Researcher: A tyrosine near the end of a helix, beside a strand, marks this site on the DUF3888 domain-containing protein from Thermoactinomycetaceae.

The target sequence is: MKHKFILYILCCLMLFTTTGFSHPSQIPNQEYLHERALIGTLSPSIYNAIAGYYGSTKLFDSEKMISVEQSPAGSNIYIVKVQVTTFEGPQNPPYGIETVTLRVGFQGITVINFQHRDKA

The starting minibinder, 87 residues long, is: PSEKEKIAKKIAEDARKALKDLGLEVVEVEFDPENGTLTLTLRDAKTGKPAGKITVNLDEKEIIFNFEEGNFNYFKPMHKIVEKNLQ

Modelled complex:
Amino acid sequence: MKHKFILYILCCLMLFTTTGFSHPSQIPNQEYLHERALIGTLSPSIYNAIAGYYGSTKLFDSEKMISVEQSPAGSNIYIVKVQVTTFEGPQNPPYGIETVTLRVGFQGITVINFQHRDKA
Amino acid sequence: PSEKEKIAKKIAEDARKALKDLGLEVVEVEFDPENGTLTLTLRDAKTGKPAGKITVNLDEKEIIFNFEEGNFNYFKPMHKIVEKNLQ
Repeated sequence: MKHKFILYILCCLMLFTTTGFSHPSQIPNQEYLHERALIGTLSPSIYNAIAGYYGSTKLFDSEKMISVEQSPAGSNIYIVKVQVTTFEGPQNPPYGIETVTLRVGFQGITVINFQHRDKA
Repeated sequence: PSEKEKIAKKIAEDARKALKDLGLEVVEVEFDPENGTLTLTLRDAKTGKPAGKITVNLDEKEIIFNFEEGNFNYFKPMHKIVEKNLQ
């Protein structure tokens, strides 16, 4: 009877001791690095699309890869969709959500769709 | 006509004028009252070739430019037109 109670206390203590350790230094995985590098290569086209919409260069962050698809299937042509948040400097409102769709292939990088909405 | 349809017609009128100055002709105007969306179909006024579509969602204040070749820069005034009419 008393040994079972002591065992439950020890199990609870072990559970508590696993919750407080520090995270190790992160080493980004290759998928993340490939995604960030791809966004980096698309950045001039993304900047141009945003500047075209606003009439001047606009700052942005929070770049997110939404999708990458072949089109047509089995081709070397990729349709890439990237979403960013635009702002006034330094990160002041008003904020915009800009979704840029790019065709990436042997002919280069072309913006084929641009979507703007105000951030709630 | 609904208030949204009146706003959509005003946006389309303003867009037709502004895009004409940029060498673009609005060849079709569609308004979907259920979704609150206005769609403008464009052609290059000089060549007559398709130049793309602009869709405005009046409820979400959302603008979508869809075009075959990525020179959307001559659509600059659309931001101002939408803000003016949807304040």

How do they meet?

Modeller: Every structure and outcome here is computed, and none comes from an experiment. The binder's fourth strand pairs with the target strand from Ile112 to His116, while its second helix lies by that tyrosine, target Tyr53. Each variant is compared with the template, meaning the best design so far.

Researcher: What does Phe72Asp do, in a binder loop?

Modeller: Predicted binding is weaker. Phe72 rests against target Ala49 and Val111, whereas aspartate makes no lasting contact. A short, charged side chain probably suits this nonpolar patch poorly.

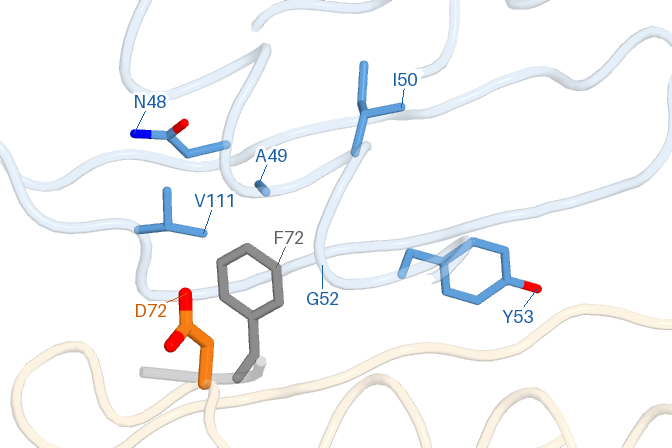
Phe72Asp near target Ala49 and Val111, with the old side chain gray, the new one orange and target residues blue. Here and below, any dashes link polar atoms that lie close in one sampled model; only those that persist from model to model count as bonds in the text.

Researcher: And Glu62Arg, in the fourth strand?

Modeller: This variant is predicted to bind much more weakly. Glu62 lies against target Gln115 and hydrogen-bonds to it. The arginine variant has no reliable pose, so losing that bond or repelling nearby target Arg117 are only possible explanations.

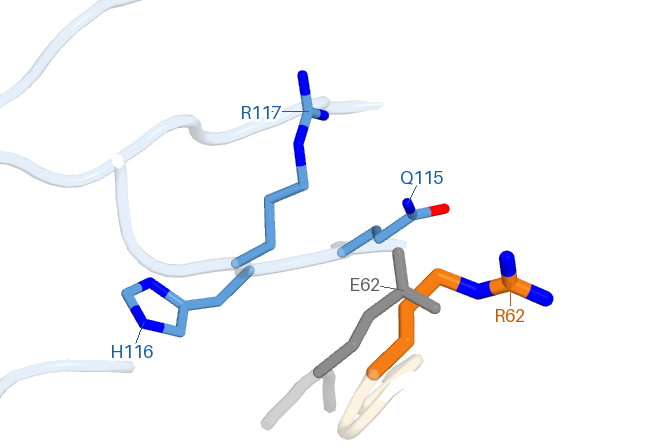
Glu62Arg with target Gln115, His116 and Arg117.

Researcher: What about Lys76Asn, in the second helix?

Modeller: Predicted binding is much stronger, and this becomes the template. Lysine simply touches target Gly55. Asparagine keeps that contact and hydrogen-bonds to the backbone of target Tyr53 and Tyr54, while its own backbone bonds to that of Gly52. The short amide appears to cap the end of the target helix, where backbone groups lack helical partners.

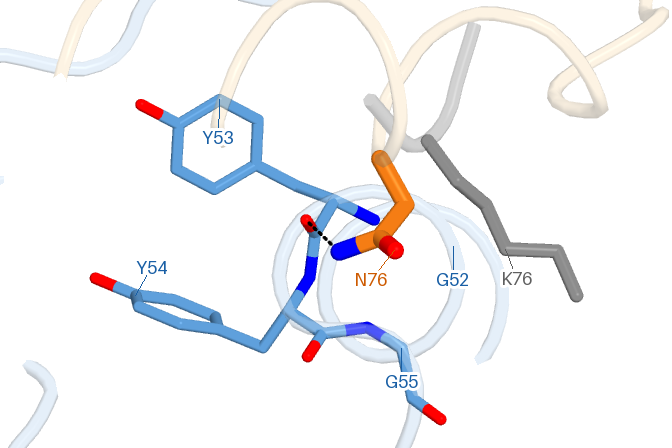
Lys76Asn with target Gly52 through Gly55.

Researcher: How does Ile63Ser fare, in the fourth strand?

Modeller: It is predicted to bind far more weakly. The backbone bond to target His116 survives, but serine loses isoleucine's contact with target Tyr53. Binder Glu62, Phe67 and Phe75 also lose contacts, suggesting that the interface loosens more widely.

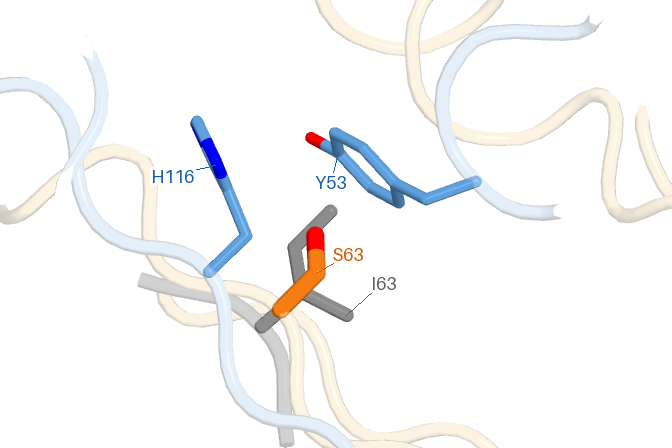
Ile63Ser with target Tyr53 and His116.

Researcher: And His79Glu, in the second helix?

Modeller: Predicted binding is much weaker. His79 both touches target Tyr53 and hydrogen-bonds to it, while glutamate only touches it. A negative charge without that bond may be costly here.

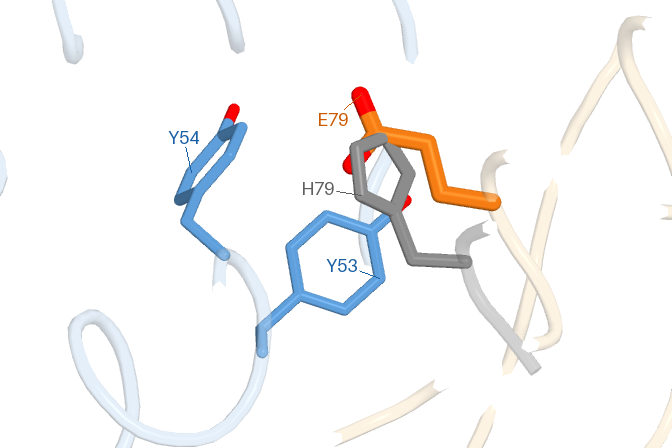
His79Glu with target Tyr53 and Tyr54.

Researcher: What about His79Leu?

Modeller: That variant is also predicted to bind much more weakly, and its placement is uncertain. Leucine's side chain cannot hydrogen-bond, so both replacements fit the idea that histidine's bond to target Tyr53 matters.

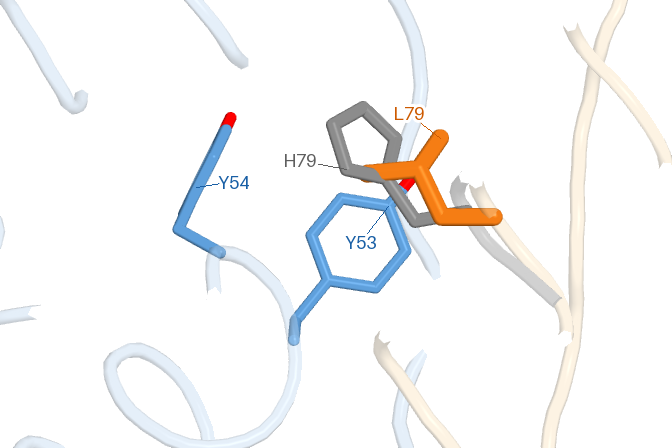
His79Leu with target Tyr53 and Tyr54.

Researcher: What happens with Phe67Ile, in the fourth strand?

Modeller: The variant is predicted to bind more tightly and becomes the template. Isoleucine keeps the contacts with target Val111, Ile112 and Asn113, including the backbone bond to Ile112, and binder Asn66 gains a hydrogen bond to Asn113. Beta-branched residues favor strands, so isoleucine may steady the pairing.

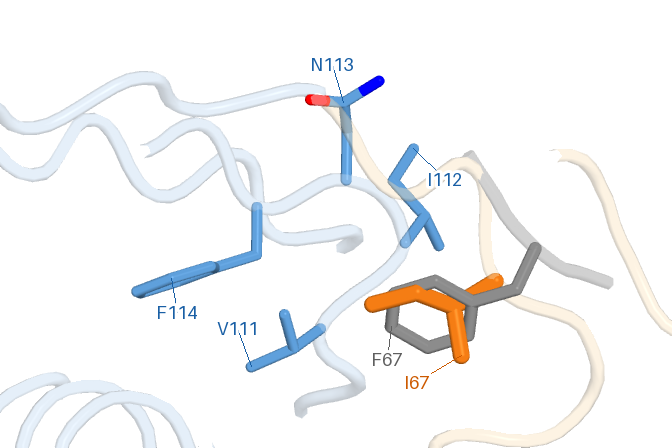
Phe67Ile with target Val111 through Phe114.

Researcher: And Lys61Leu, earlier in that strand?

Modeller: Predicted binding is weaker. Either residue only grazes target His116, Arg117 and Asp118, though binder Phe65 loses a backbone hydrogen bond to target Asn113. Lysine's charge may suit Asp118, but the local contacts don't settle the cause.

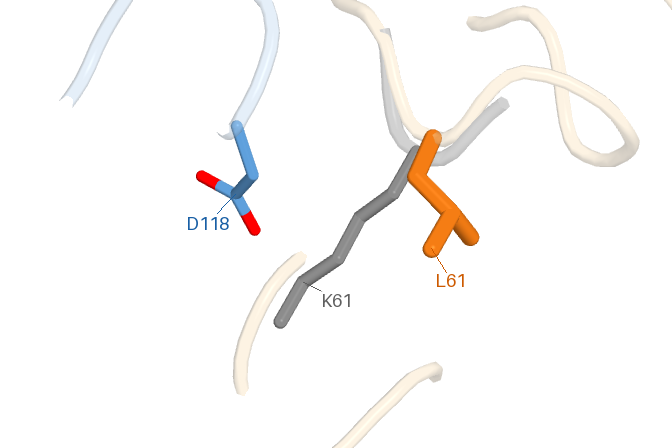
Lys61Leu with target Asp118.

Researcher: What does Gly70Trp do, in the loop after the strand?

Modeller: It makes predicted binding much weaker. Glycine hardly reaches target Thr110 and Val111, while tryptophan settles against Ala49 and Val111. However, binder Asn66 and Ile67 lose their contacts with target Asn113. The added bulk, or the loss of glycine's flexibility, may disturb the strand.

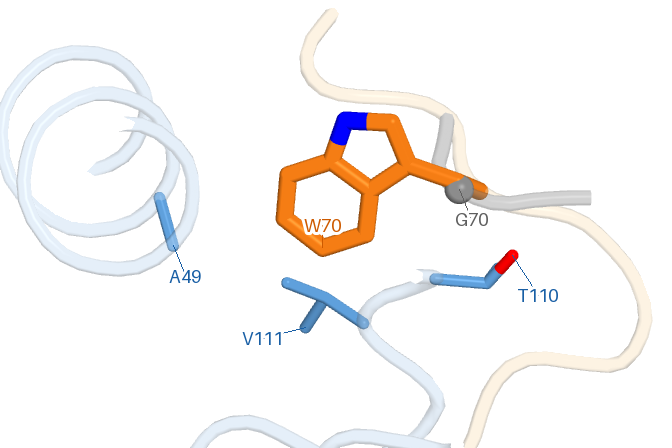
Gly70Trp with target Ala49, Thr110 and Val111.

Researcher: And Phe65Leu, in the middle of the strand?

Modeller: Predicted binding is far weaker. Like phenylalanine, leucine touches target Tyr53 and Phe114 and pairs with the Phe114 backbone, but binder positions 65, 66 and 67 lose contacts with target Asn113. The larger ring probably fits the target's aromatics in a way that keeps the strand seated.

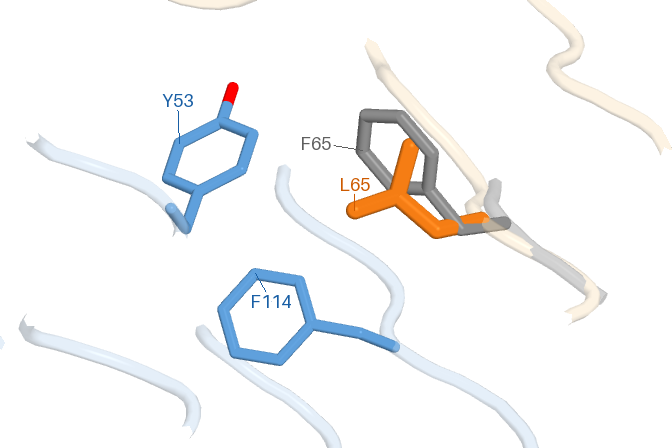
Phe65Leu with target Tyr53 and Phe114.

Researcher: How about Asn76Thr, back in the helix?

Modeller: Predicted binding is about the same, so the template keeps asparagine. Threonine hydrogen-bonds to the target backbone at Gly52 and Gly55 in place of Tyr53 and Tyr54. Either small polar side chain seems able to engage this helix end.

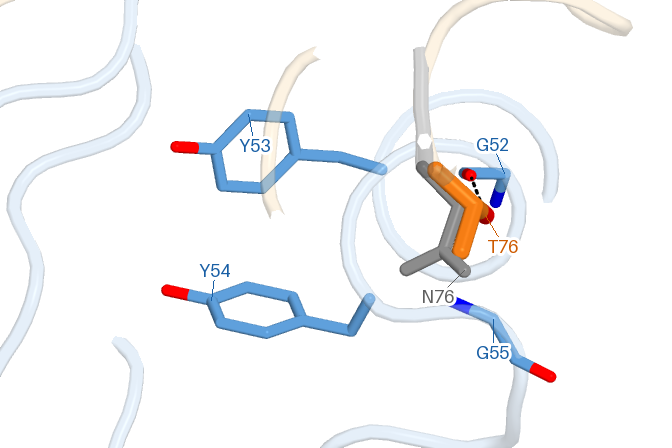
Asn76Thr with target Gly52 through Gly55.

Researcher: What does Ile63Asn do in the strand?

Modeller: The variant is predicted to bind much more weakly. Asparagine keeps the backbone bond to target His116 and the contact with Tyr53, even adding a hydrogen bond to that tyrosine. Taken with serine, this suggests the position needs nonpolar bulk that a polar bond cannot replace.

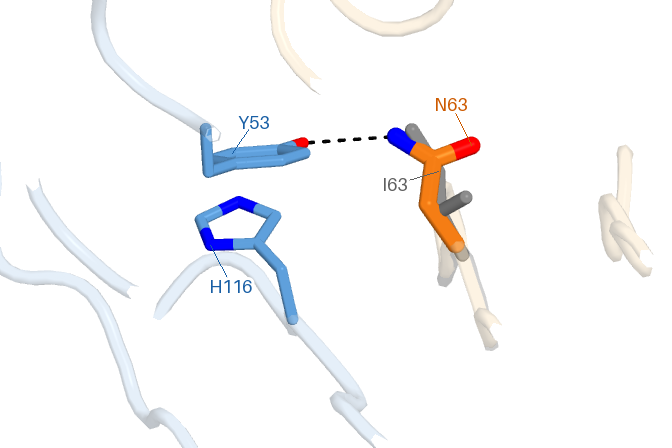
Ile63Asn with target Tyr53 and His116.

Researcher: And Phe75Lys, in the second helix?

Modeller: Predicted binding is much weaker. Phe75 sits against target Gly52, Tyr53 and Phe114. No dependable pose emerges with lysine, but burying a charge among those rings is plausibly unfavorable.

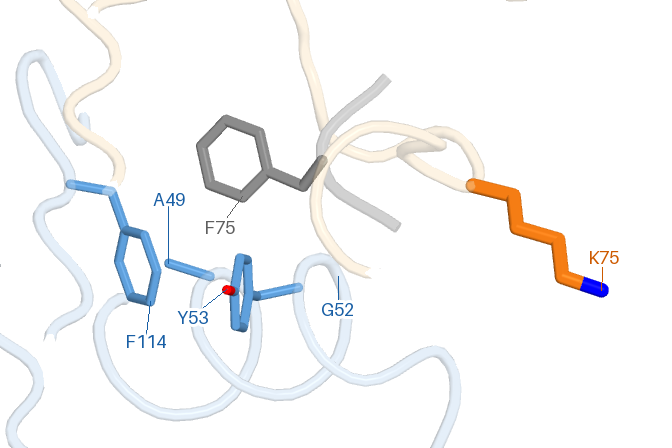
Phe75Lys laid onto the template's pose, with target Ala49, Gly52, Tyr53 and Phe114.

Researcher: What about Phe75Met?

Modeller: Predicted binding is stronger, making this the template. Methionine keeps phenylalanine's partners and also reaches target Ala49. Binder Phe72 gains contact with target Gly52 and binder His79 with target Tyr54, although binder Ile67 loses target Val111. A flexible nonpolar chain may follow this surface better than a rigid ring.

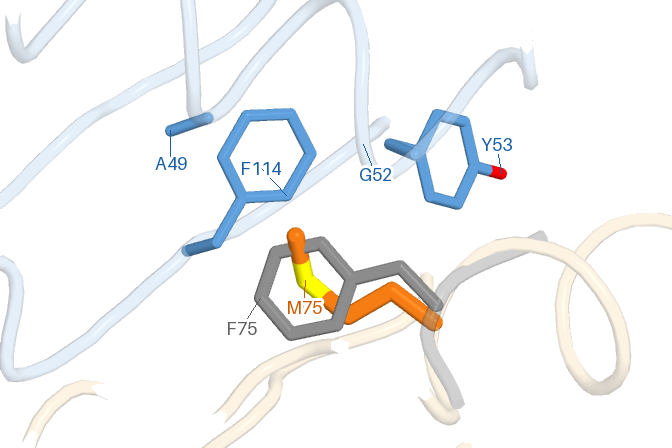
Phe75Met with target Ala49, Gly52, Tyr53 and Phe114.

Researcher: And Glu60Asp, in the loop before the fourth strand?

Modeller: Predicted binding is essentially unchanged, and Glu60 stays. Glutamate only brushes target Arg117, and aspartate has no stable partner. Binder Lys61 gains a salt bridge to target Asp118, without evident benefit.

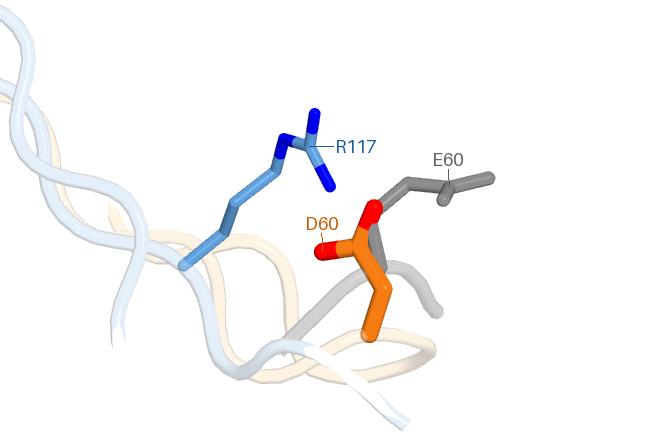
Glu60Asp with target Arg117.

Researcher: How does Met75Leu fare in the helix?

Modeller: It is predicted to bind about as tightly, so methionine remains. Leucine touches target Gly52, Tyr53 and Phe114 but misses Ala49. Reaching Ala49 is therefore unlikely to be the whole reason for methionine's advantage over phenylalanine.

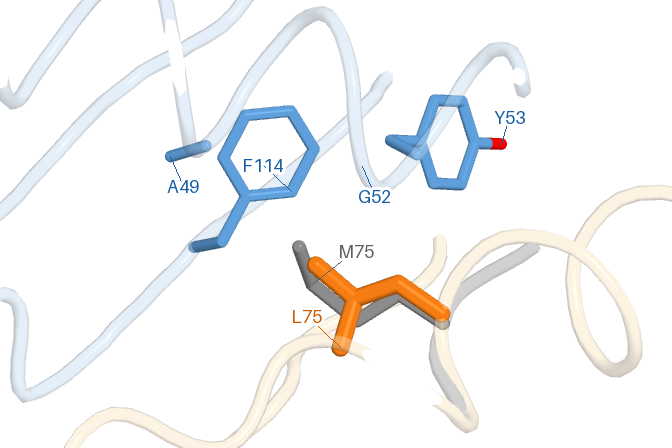
Met75Leu with target Ala49, Gly52, Tyr53 and Phe114.

Researcher: And Met75Gln?

Modeller: Predicted binding is far weaker. Glutamine leaves all of methionine's partners for target Gly55, and binder Asn76 loses its bond to the target Tyr53 backbone. A new salt bridge from binder Glu69 to target Arg103 suggests a shifted pose. Glutamine is close to methionine in size, so polarity is the likely problem.

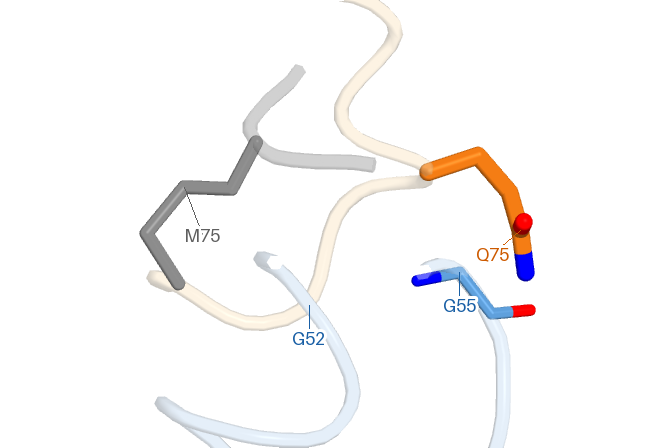
Met75Gln, with the old binder laid onto the new pose, near target Gly52 and Gly55.

Researcher: What happens with Phe65Gln, in the strand?

Modeller: It is predicted to bind much more weakly, with no trustworthy pose. As with leucine, the likely cost is removing the ring that meets target Tyr53 and Phe114.

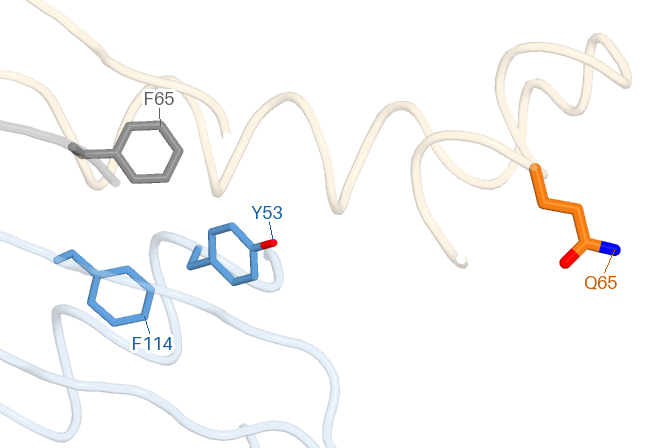
Phe65Gln laid onto the template's pose, with target Tyr53 and Phe114.

Researcher: And Lys46Ser, in another binder loop?

Modeller: Predicted binding hardly changes, and the template keeps lysine. Neither residue holds a contact with the target, which probably explains the indifference.

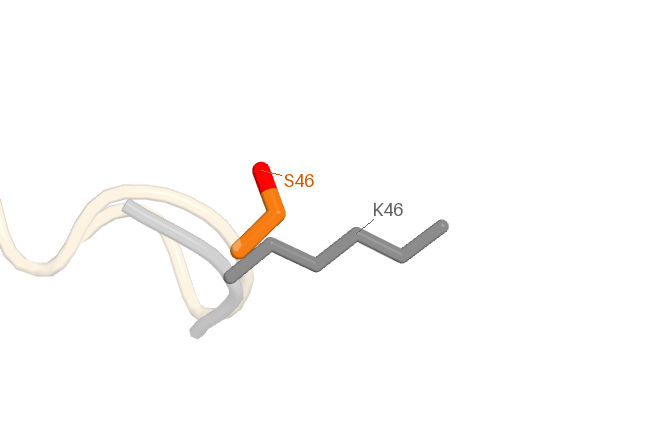
Lys46Ser, with no target residue close enough to draw.

Researcher: Which design is best overall?

Modeller: The one carrying Lys76Asn, Phe67Ile and Phe75Met. It is predicted to bind much more tightly than the start, and its interface is modelled with confidence.

Its sequence is: PSEKEKIAKKIAEDARKALKDLGLEVVEVEFDPENGTLTLTLRDAKTGKPAGKITVNLDEKEIIFNIEEGNFNYMNPMHKIVEKNLQ

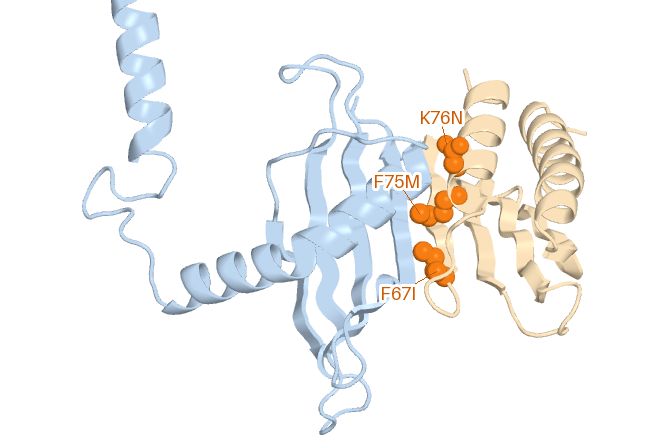
The final complex, with the target pale blue, the binder pale orange and the Asn76, Ile67 and Met75 side chains as orange spheres.

Researcher: So what does this target want from a binder?

Modeller: The predictions favor a strand whose backbone pairs with target Ile112, Phe114 and His116, together with nonpolar packing around target Tyr53. On the binder, that means isoleucine at 63, phenylalanine at 65, isoleucine over phenylalanine at 67, and methionine or leucine at 75, with Phe72 covering target Ala49 and Val111.

Around that core, they favor specific hydrogen bonds: binder Glu62 to target Gln115, binder His79 to target Tyr53, and asparagine or threonine at 76 to the backbone at the target's helix end. They argue against polar or charged side chains at 63, 65, 72 and 75, leucine at 61 or 65, arginine at 62, glutamate or leucine at 79, and tryptophan in place of Gly70.